Scientist: The target is an ArsR family transcriptional regulator from Sphingomonadales, possibly just one domain of it: MIPPLALPIVRRAILDLLEEIGGEHNHDTLTLQLRSLGHRVAARDVAEQLLWLGGAGLVHAEALGPYTVARVLADGRDVATGQLTVEGVSRHRTGD

The starting binder is a nanobody, numbered sequentially rather than by an antibody scheme: EVQLVESGGGLVQAGGSLRLSCVASGITIANDLLAWYRQPPGNERDWVATIEDDRTYYADSVKGRFTVSRDNAKNTLYLQMNSLEPEDTATYYCWDVSNRIWGQGTLVTVSS

The predicted pose of the binder on its target:
Amino acid sequence: MIPPLALPIVRRAILDLLEEIGGEHNHDTLTLQLRSLGHRVAARDVAEQLLWLGGAGLVHAEALGPYTVARVLADGRDVATGQLTVEGVSRHRTGD
Amino acid sequence: EVQLVESGGGLVQAGGSLRLSCVASGITIANDLLAWYRQPPGNERDWVATIEDDRTYYADSVKGRFTVSRDNAKNTLYLQMNSLEPEDTATYYCWDVSNRIWGQGTLVTVSS
């Protein structure tokens, strides 16, 4: 379970990964990637956050059998790159 | 300089085999989460396989045909591809997820 205070950070990390990889990816692979980057997340929680990001218009998210898959949309890329700020997602970290 | 360099791609007939290599330099990959991705012509990147320590994970489309492995002494990630199909045609990339470094890709073409 992701603590409520960590949700904006995890959502940011998901958008960053989807923007970097491109294309459509399932929640299981994203979970492994998030864990390797230091996030304490369960696969079911990641699937839930993909659906949340879909409701926010940042990704296209879809349940396909046992998988939740997502691809980043234009607004999601703008949030990932710091061009747009959305409540519920941590701000983009810049080097300036 | 830190980089990942893929090799081993080429033209192969359906049913054939290839082994891809991804050699890391400037970093040690022994404890990293490593992945293979592929990008079919005109399409987006698809996940292929992931390795974490001695655990391996595969996309359904390649399960049973592809094997990911690593040789820590050679600082190299491998993808053994058997029973190749024309749908496996793509540029294959290795990715060190822990360090967020991609290779440049190696092209695999499977002819029918």

Where do they meet?

Colleague: Mainly along the target's helices. Every structure and outcome here is a computer prediction, not a measurement. Nanobody Trp95 lies against target Leu17, Glu20, Ile21 and Gln33, and Arg100, also in CDR3, forms a salt bridge with target Glu20. Leu33 in CDR1 and Tyr57 in CDR2 cover target Leu32. From the framework, Tyr37 and Trp102 meet target Ile21, Trp47 meets target Thr29, and Glu44 pairs with target Arg71.

Scientist: Each design makes swaps in the incumbent, the best nanobody so far. Where does p.Glu52Gln stand against the start?

Colleague: Far behind in predicted binding. Glu52 in CDR2 only grazes target Leu32, yet with the neutral amide the model finds no reliable placement. So faint a contact doesn't explain the drop.

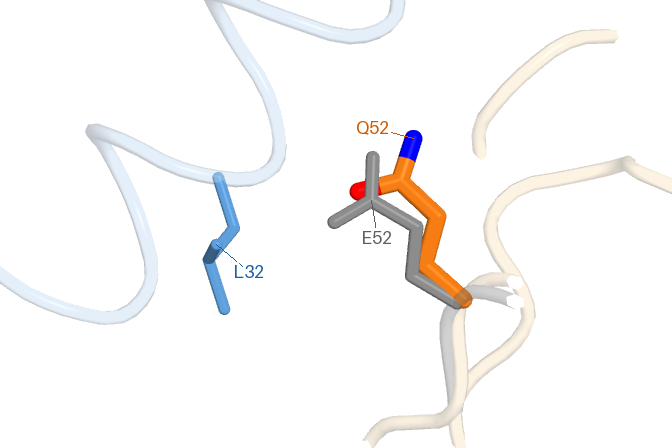
The p.Glu52Gln swap overlaid on the earlier pose near target Leu32, with the old side chain gray, the new one orange and target residues blue. Dashes in these pictures mark polar contacts in a single prediction; the description keeps to bonds found in a majority of the models.

Scientist: Is binding better after p.Ser98Asn?

Colleague: Better, the model says, and this becomes the incumbent. Ser98 in CDR3 just brushes target Ser36 and Leu37. The longer asparagine hydrogen-bonds to Ser36's side chain and backbone, which probably explains the gain. Neighbouring Val97 also settles against target Leu37.

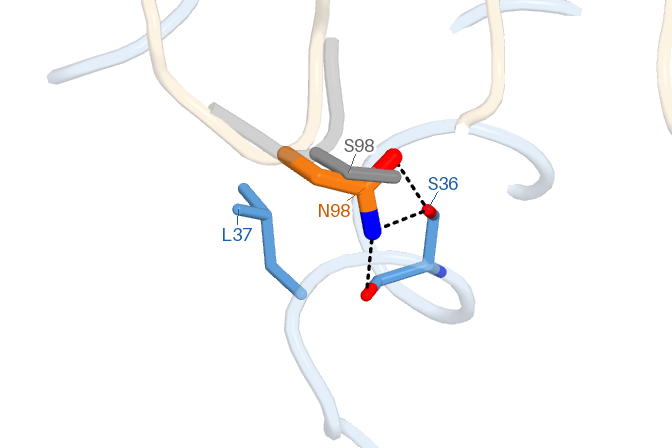
The p.Ser98Asn swap beside target Ser36 and Leu37.

Scientist: Is binding preserved with p.Leu33Tyr and p.Glu52Gln?

Colleague: Preserved and improved, as predicted, so both stay. Leu33 touches target Leu32 and Ser36, whereas tyrosine spreads its ring over Leu32 and Gln33. Gln52 remains peripheral, and framework Tyr37 and Trp102 lose their hydrogen bonds. The ring may supply the gain, but it isn't tested alone. Evidently Gln52's effect depends on its surroundings.

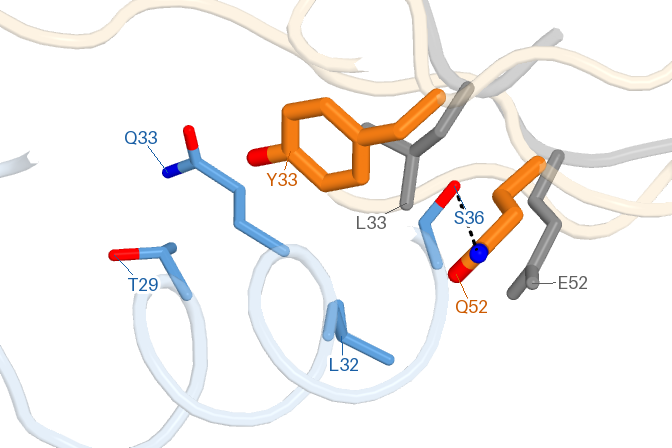
The p.Leu33Tyr and p.Glu52Gln swaps with target Thr29, Leu32, Gln33 and Ser36.

Scientist: Where do p.Gln52Val, p.Tyr57Pro and p.Val97Ile leave us?

Colleague: Far behind the incumbent, with no dependable complex predicted. Gln52 and Tyr57 sit by target Leu32, and Val97 against target Gln33 and Leu37. Proline could distort CDR2, or isoleucine crowd the helix, but the effects can't be separated.

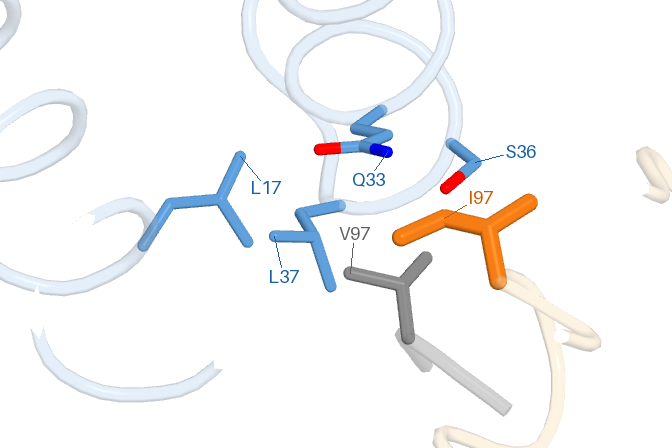
The p.Val97Ile swap among target Leu17, Gln33, Ser36 and Leu37.

Scientist: Do p.Tyr33Glu and p.Tyr57Phe bind better?

Colleague: No, the prediction is much worse and the pose uncertain. Both tyrosines rest on target Leu32. Phenylalanine keeps a ring, while glutamate brings charge to a greasy surface, making it the likelier culprit, though unproven.

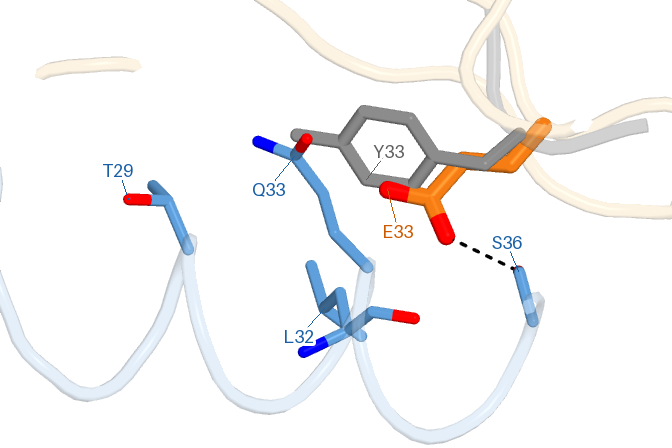
The p.Tyr33Glu swap near target Thr29, Leu32, Gln33 and Ser36.

Scientist: Does binding survive p.Asn98Leu and p.Arg100Lys?

Colleague: No, modelled binding falls sharply, without a trustworthy pose. Leucine's side chain can't make Asn98's hydrogen bonds to target Ser36. Lysine keeps the charge facing target Glu20 but lacks arginine's reach and flat guanidinium group. Either could matter.

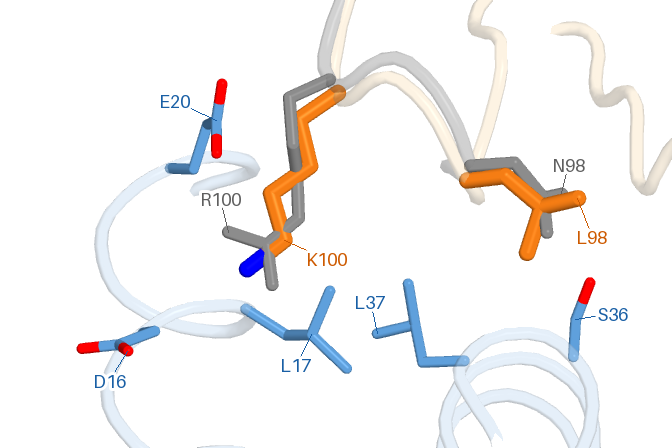
The p.Asn98Leu and p.Arg100Lys swaps overlaid on the earlier pose, near target Glu20, Ser36 and Leu37.

Scientist: How do p.Val97Gly and p.Arg100Thr compare?

Colleague: They trail far behind in the prediction, which settles on no clear arrangement. Glycine removes the side chain lying on target Gln33 and Leu37, and threonine can't form the salt bridge to target Glu20. Both losses plausibly contribute.

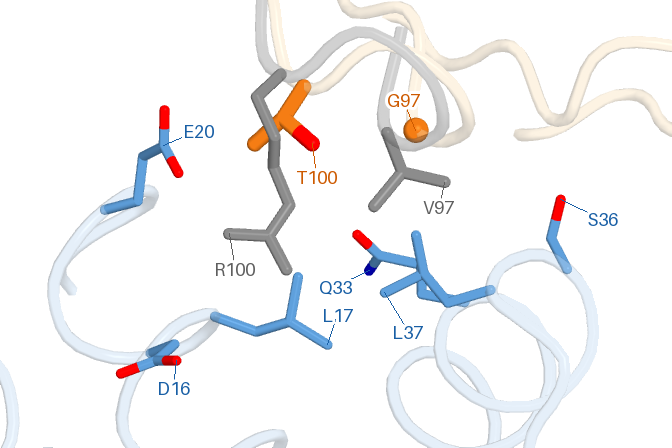
The p.Val97Gly and p.Arg100Thr swaps overlaid on the earlier pose, near target Glu20, Gln33 and Leu37.

Scientist: Is binding better with p.Asp32Asn and p.Val97Thr?

Colleague: Yes, it's predicted to be, giving a new incumbent. Threonine, shaped like valine, keeps the contacts with target Gln33 and Leu37 and adds a hydrogen bond to Gln33. In CDR1, Asn32 gives up aspartate's faint touch on target Ser36, while Gln52 gains a hydrogen bond to target Leu32's backbone. The new bonds may help, but the swaps share the credit.

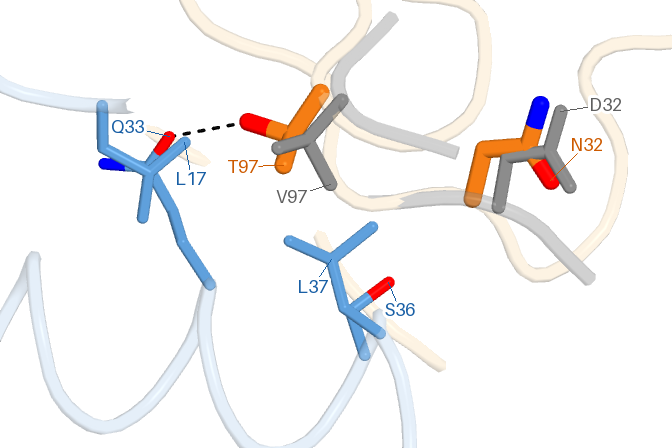
The p.Asp32Asn and p.Val97Thr swaps with target Gln33, Ser36 and Leu37.

Scientist: Is binding retained with p.Tyr57Leu?

Colleague: Retained and improved, by the model's account, so leucine stays. Both side chains lie against target Leu32, and the smaller aliphatic one may fit more snugly. The contacts alone don't explain it, especially as nanobody Arg55 now sits near the like-charged target Arg35.

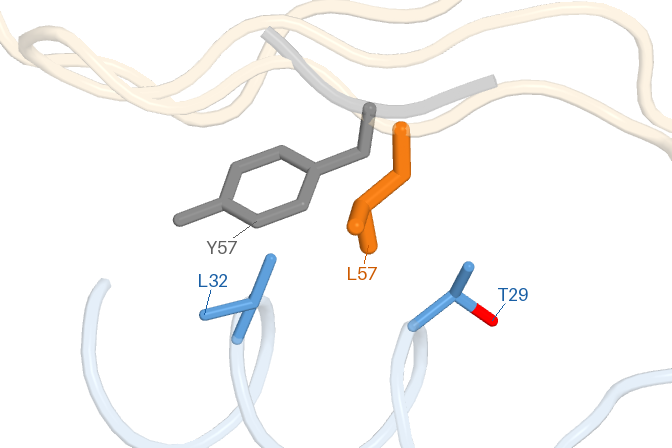
The p.Tyr57Leu swap beside target Thr29 and Leu32.

Scientist: Where does a design with p.Trp95Leu, p.Thr97His and p.Arg100Asn stand?

Colleague: Far behind, with no credible docking predicted. It shrinks the side chain on target Ile21, puts a bulkier ring where threonine bonds to target Gln33, and removes the charge opposite target Glu20. Any of these might be responsible.

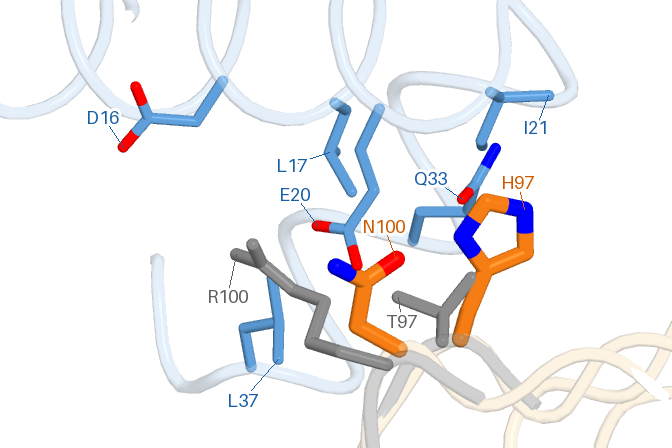
The p.Thr97His and p.Arg100Asn swaps overlaid on the earlier pose, near target Glu20, Ile21, Gln33 and Leu37.

Scientist: Does p.Tyr33Trp improve binding?

Colleague: No, expected binding is much worse, and the model can't place the nanobody with any certainty. Tyrosine fits against target Leu32 and Gln33, and tryptophan's double ring is probably too bulky there.

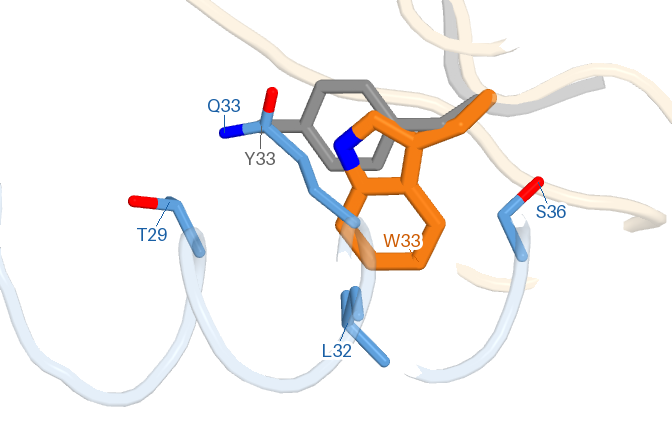
The p.Tyr33Trp swap overlaid on the earlier pose, near target Thr29, Leu32, Gln33 and Ser36.

Scientist: Is binding preserved after p.Tyr33Glu and p.Thr97Leu?

Colleague: No, it's greatly reduced in the prediction, with no stable placement. Glutamate again replaces the ring over target Leu32, and leucine lacks threonine's hydroxyl for target Gln33. Suspicion of glutamate grows, though it again has company.

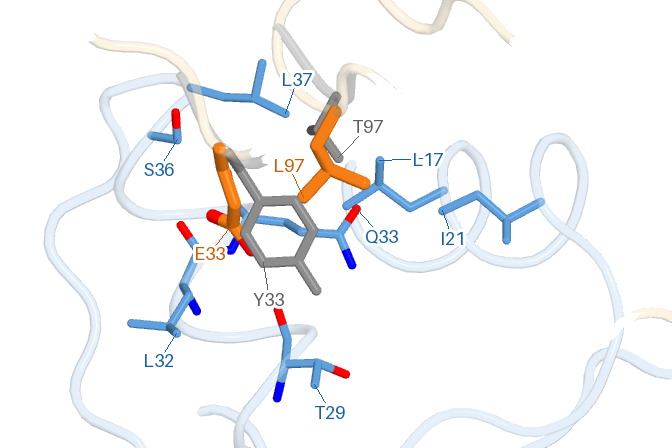
The p.Tyr33Glu and p.Thr97Leu swaps overlaid on the earlier pose, near target Leu32, Gln33 and Leu37.

Scientist: How do p.Tyr33Leu and p.Arg100Tyr stand against the incumbent?

Colleague: Far behind in computed binding. Leu33 keeps target Leu32 but loses Gln33. Tyr100 leans on target Glu20 and Leu37 and hydrogen-bonds to Asp16's backbone, but the salt bridge goes, as does Thr97's bond to target Gln33. The new contacts apparently don't compensate.

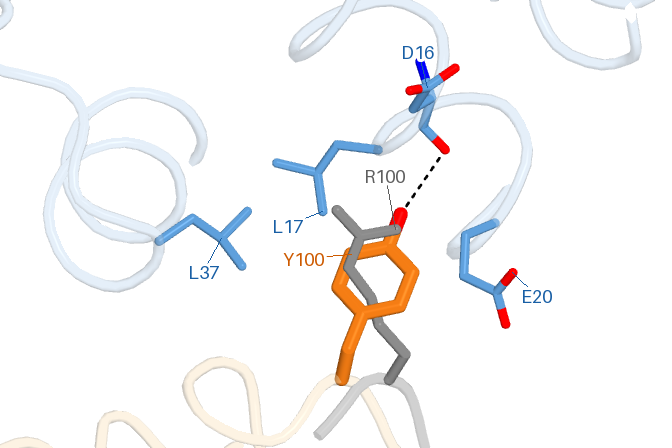
The p.Arg100Tyr swap with target Asp16, Leu17, Glu20 and Leu37.

Scientist: Is binding better with p.Tyr33Leu, p.Gln52Glu and p.Leu57Tyr?

Colleague: No, it's predicted to be far worse. All restore starting residues. Leu33 and Tyr57 still reach target Leu32, but Glu52 lacks glutamine's hydrogen bond to its backbone, and Thr97 loses its bond to target Gln33. That suggests the fit around this helix matters more than merely touching it.

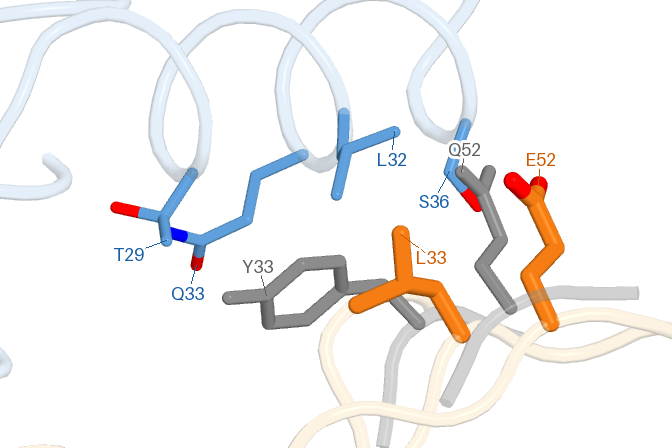
The p.Tyr33Leu and p.Gln52Glu swaps with target Thr29, Leu32, Gln33 and Ser36.

Scientist: Does binding hold with p.Asp53Gly, p.Asp54Ser and p.Arg55Ala?

Colleague: It holds and improves in the model, so this is the new incumbent. Positions 53 and 54 in CDR2 make no lasting target contact before or after. Arg55 lies on target Leu32 close to Arg35, while alanine only skims Leu32 and carries no charge. Leu57 now also reaches target Asp28 and Thr29, and Gln52 rests on target Ser36. Relieved repulsion is plausible, but so is a more flexible loop.

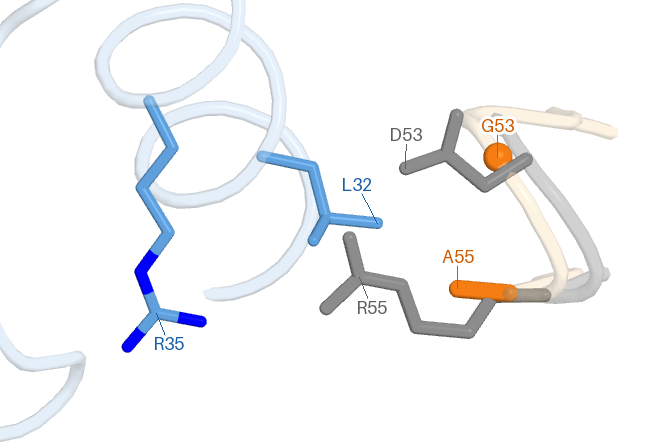
The p.Asp53Gly and p.Arg55Ala swaps near target Leu32 and Arg35.

Scientist: Where does p.Arg100Gln stand?

Colleague: Far behind, with no convincing complex predicted. Glutamine is long and polar but can't form arginine's salt bridge with target Glu20. As a lone swap, it's good evidence that the model depends on arginine here.

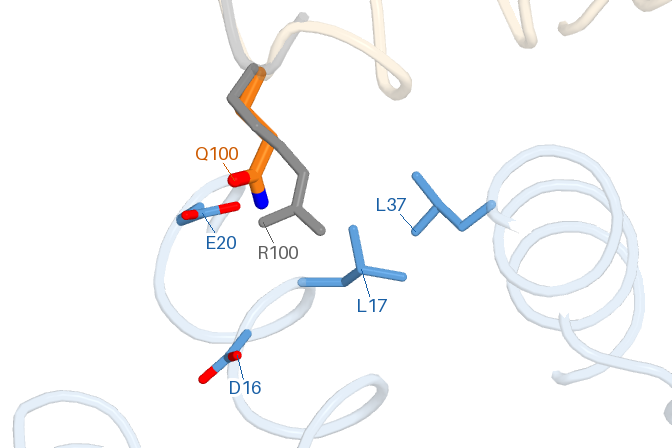
The p.Arg100Gln swap overlaid on the earlier pose, near target Asp16, Leu17, Glu20 and Leu37.

Scientist: Are p.Trp95Tyr and p.Thr97Gly an improvement?

Colleague: No, predicted binding is much worse. Tyr95 still meets target Ile21, but Gly97 loses the hold on target Gln33 and only grazes Ser36 and Leu37. Asn98 also loses its bond to target Ser36's side chain. The contacts point toward glycine, without clearing tyrosine.

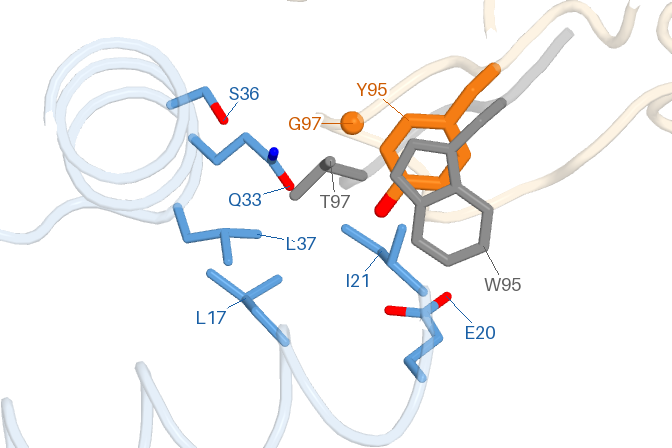
The p.Trp95Tyr and p.Thr97Gly swaps with target Ile21, Gln33, Ser36 and Leu37.

Scientist: So which design is best overall?

Colleague: The incumbent, whose confidently modelled interface ranks far above the start. It carries p.Asp32Asn, p.Leu33Tyr, p.Glu52Gln, p.Asp53Gly, p.Asp54Ser, p.Arg55Ala, p.Tyr57Leu, p.Val97Thr and p.Ser98Asn: EVQLVESGGGLVQAGGSLRLSCVASGITIANNYLAWYRQPPGNERDWVATIQGSATLYADSVKGRFTVSRDNAKNTLYLQMNSLEPEDTATYYCWDTNNRIWGQGTLVTVSS

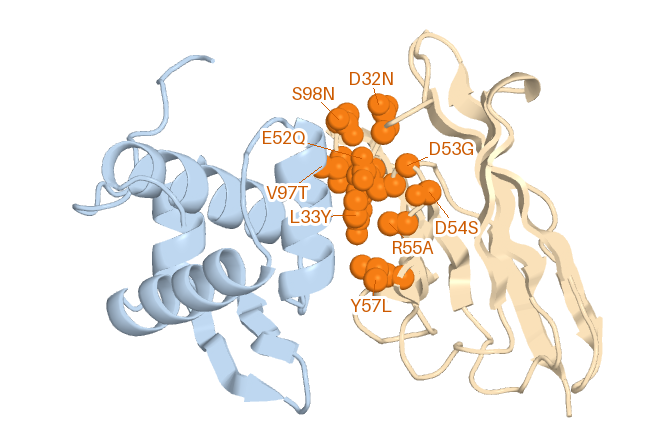
The whole final complex, with the target pale blue, the nanobody pale orange and side chains that differ from the start as orange spheres.

Scientist: What does this target want from a binder?

Colleague: The predictions favor arginine at nanobody position 100 for target Glu20, asparagine at 98 to hydrogen-bond with target Ser36, and a small branched residue at 97, preferably threonine, against target Gln33 and Leu37. Around target Leu32 they favor Tyr33 and the compact, hydrophobic Leu57, with Gln52 alongside once the other swaps are present. Aromatic Trp95, Tyr37 and Trp102 cover target Ile21, while Trp47 meets target Thr29 and Glu44 pairs with target Arg71, though those framework residues are never varied.

The clearest things to avoid are losing Arg100's salt bridge and putting tryptophan at 33. On evidence from combined swaps only, the predictions also disfavor glutamate at 33, glycine or larger side chains at 97, and positive charge near target Arg35.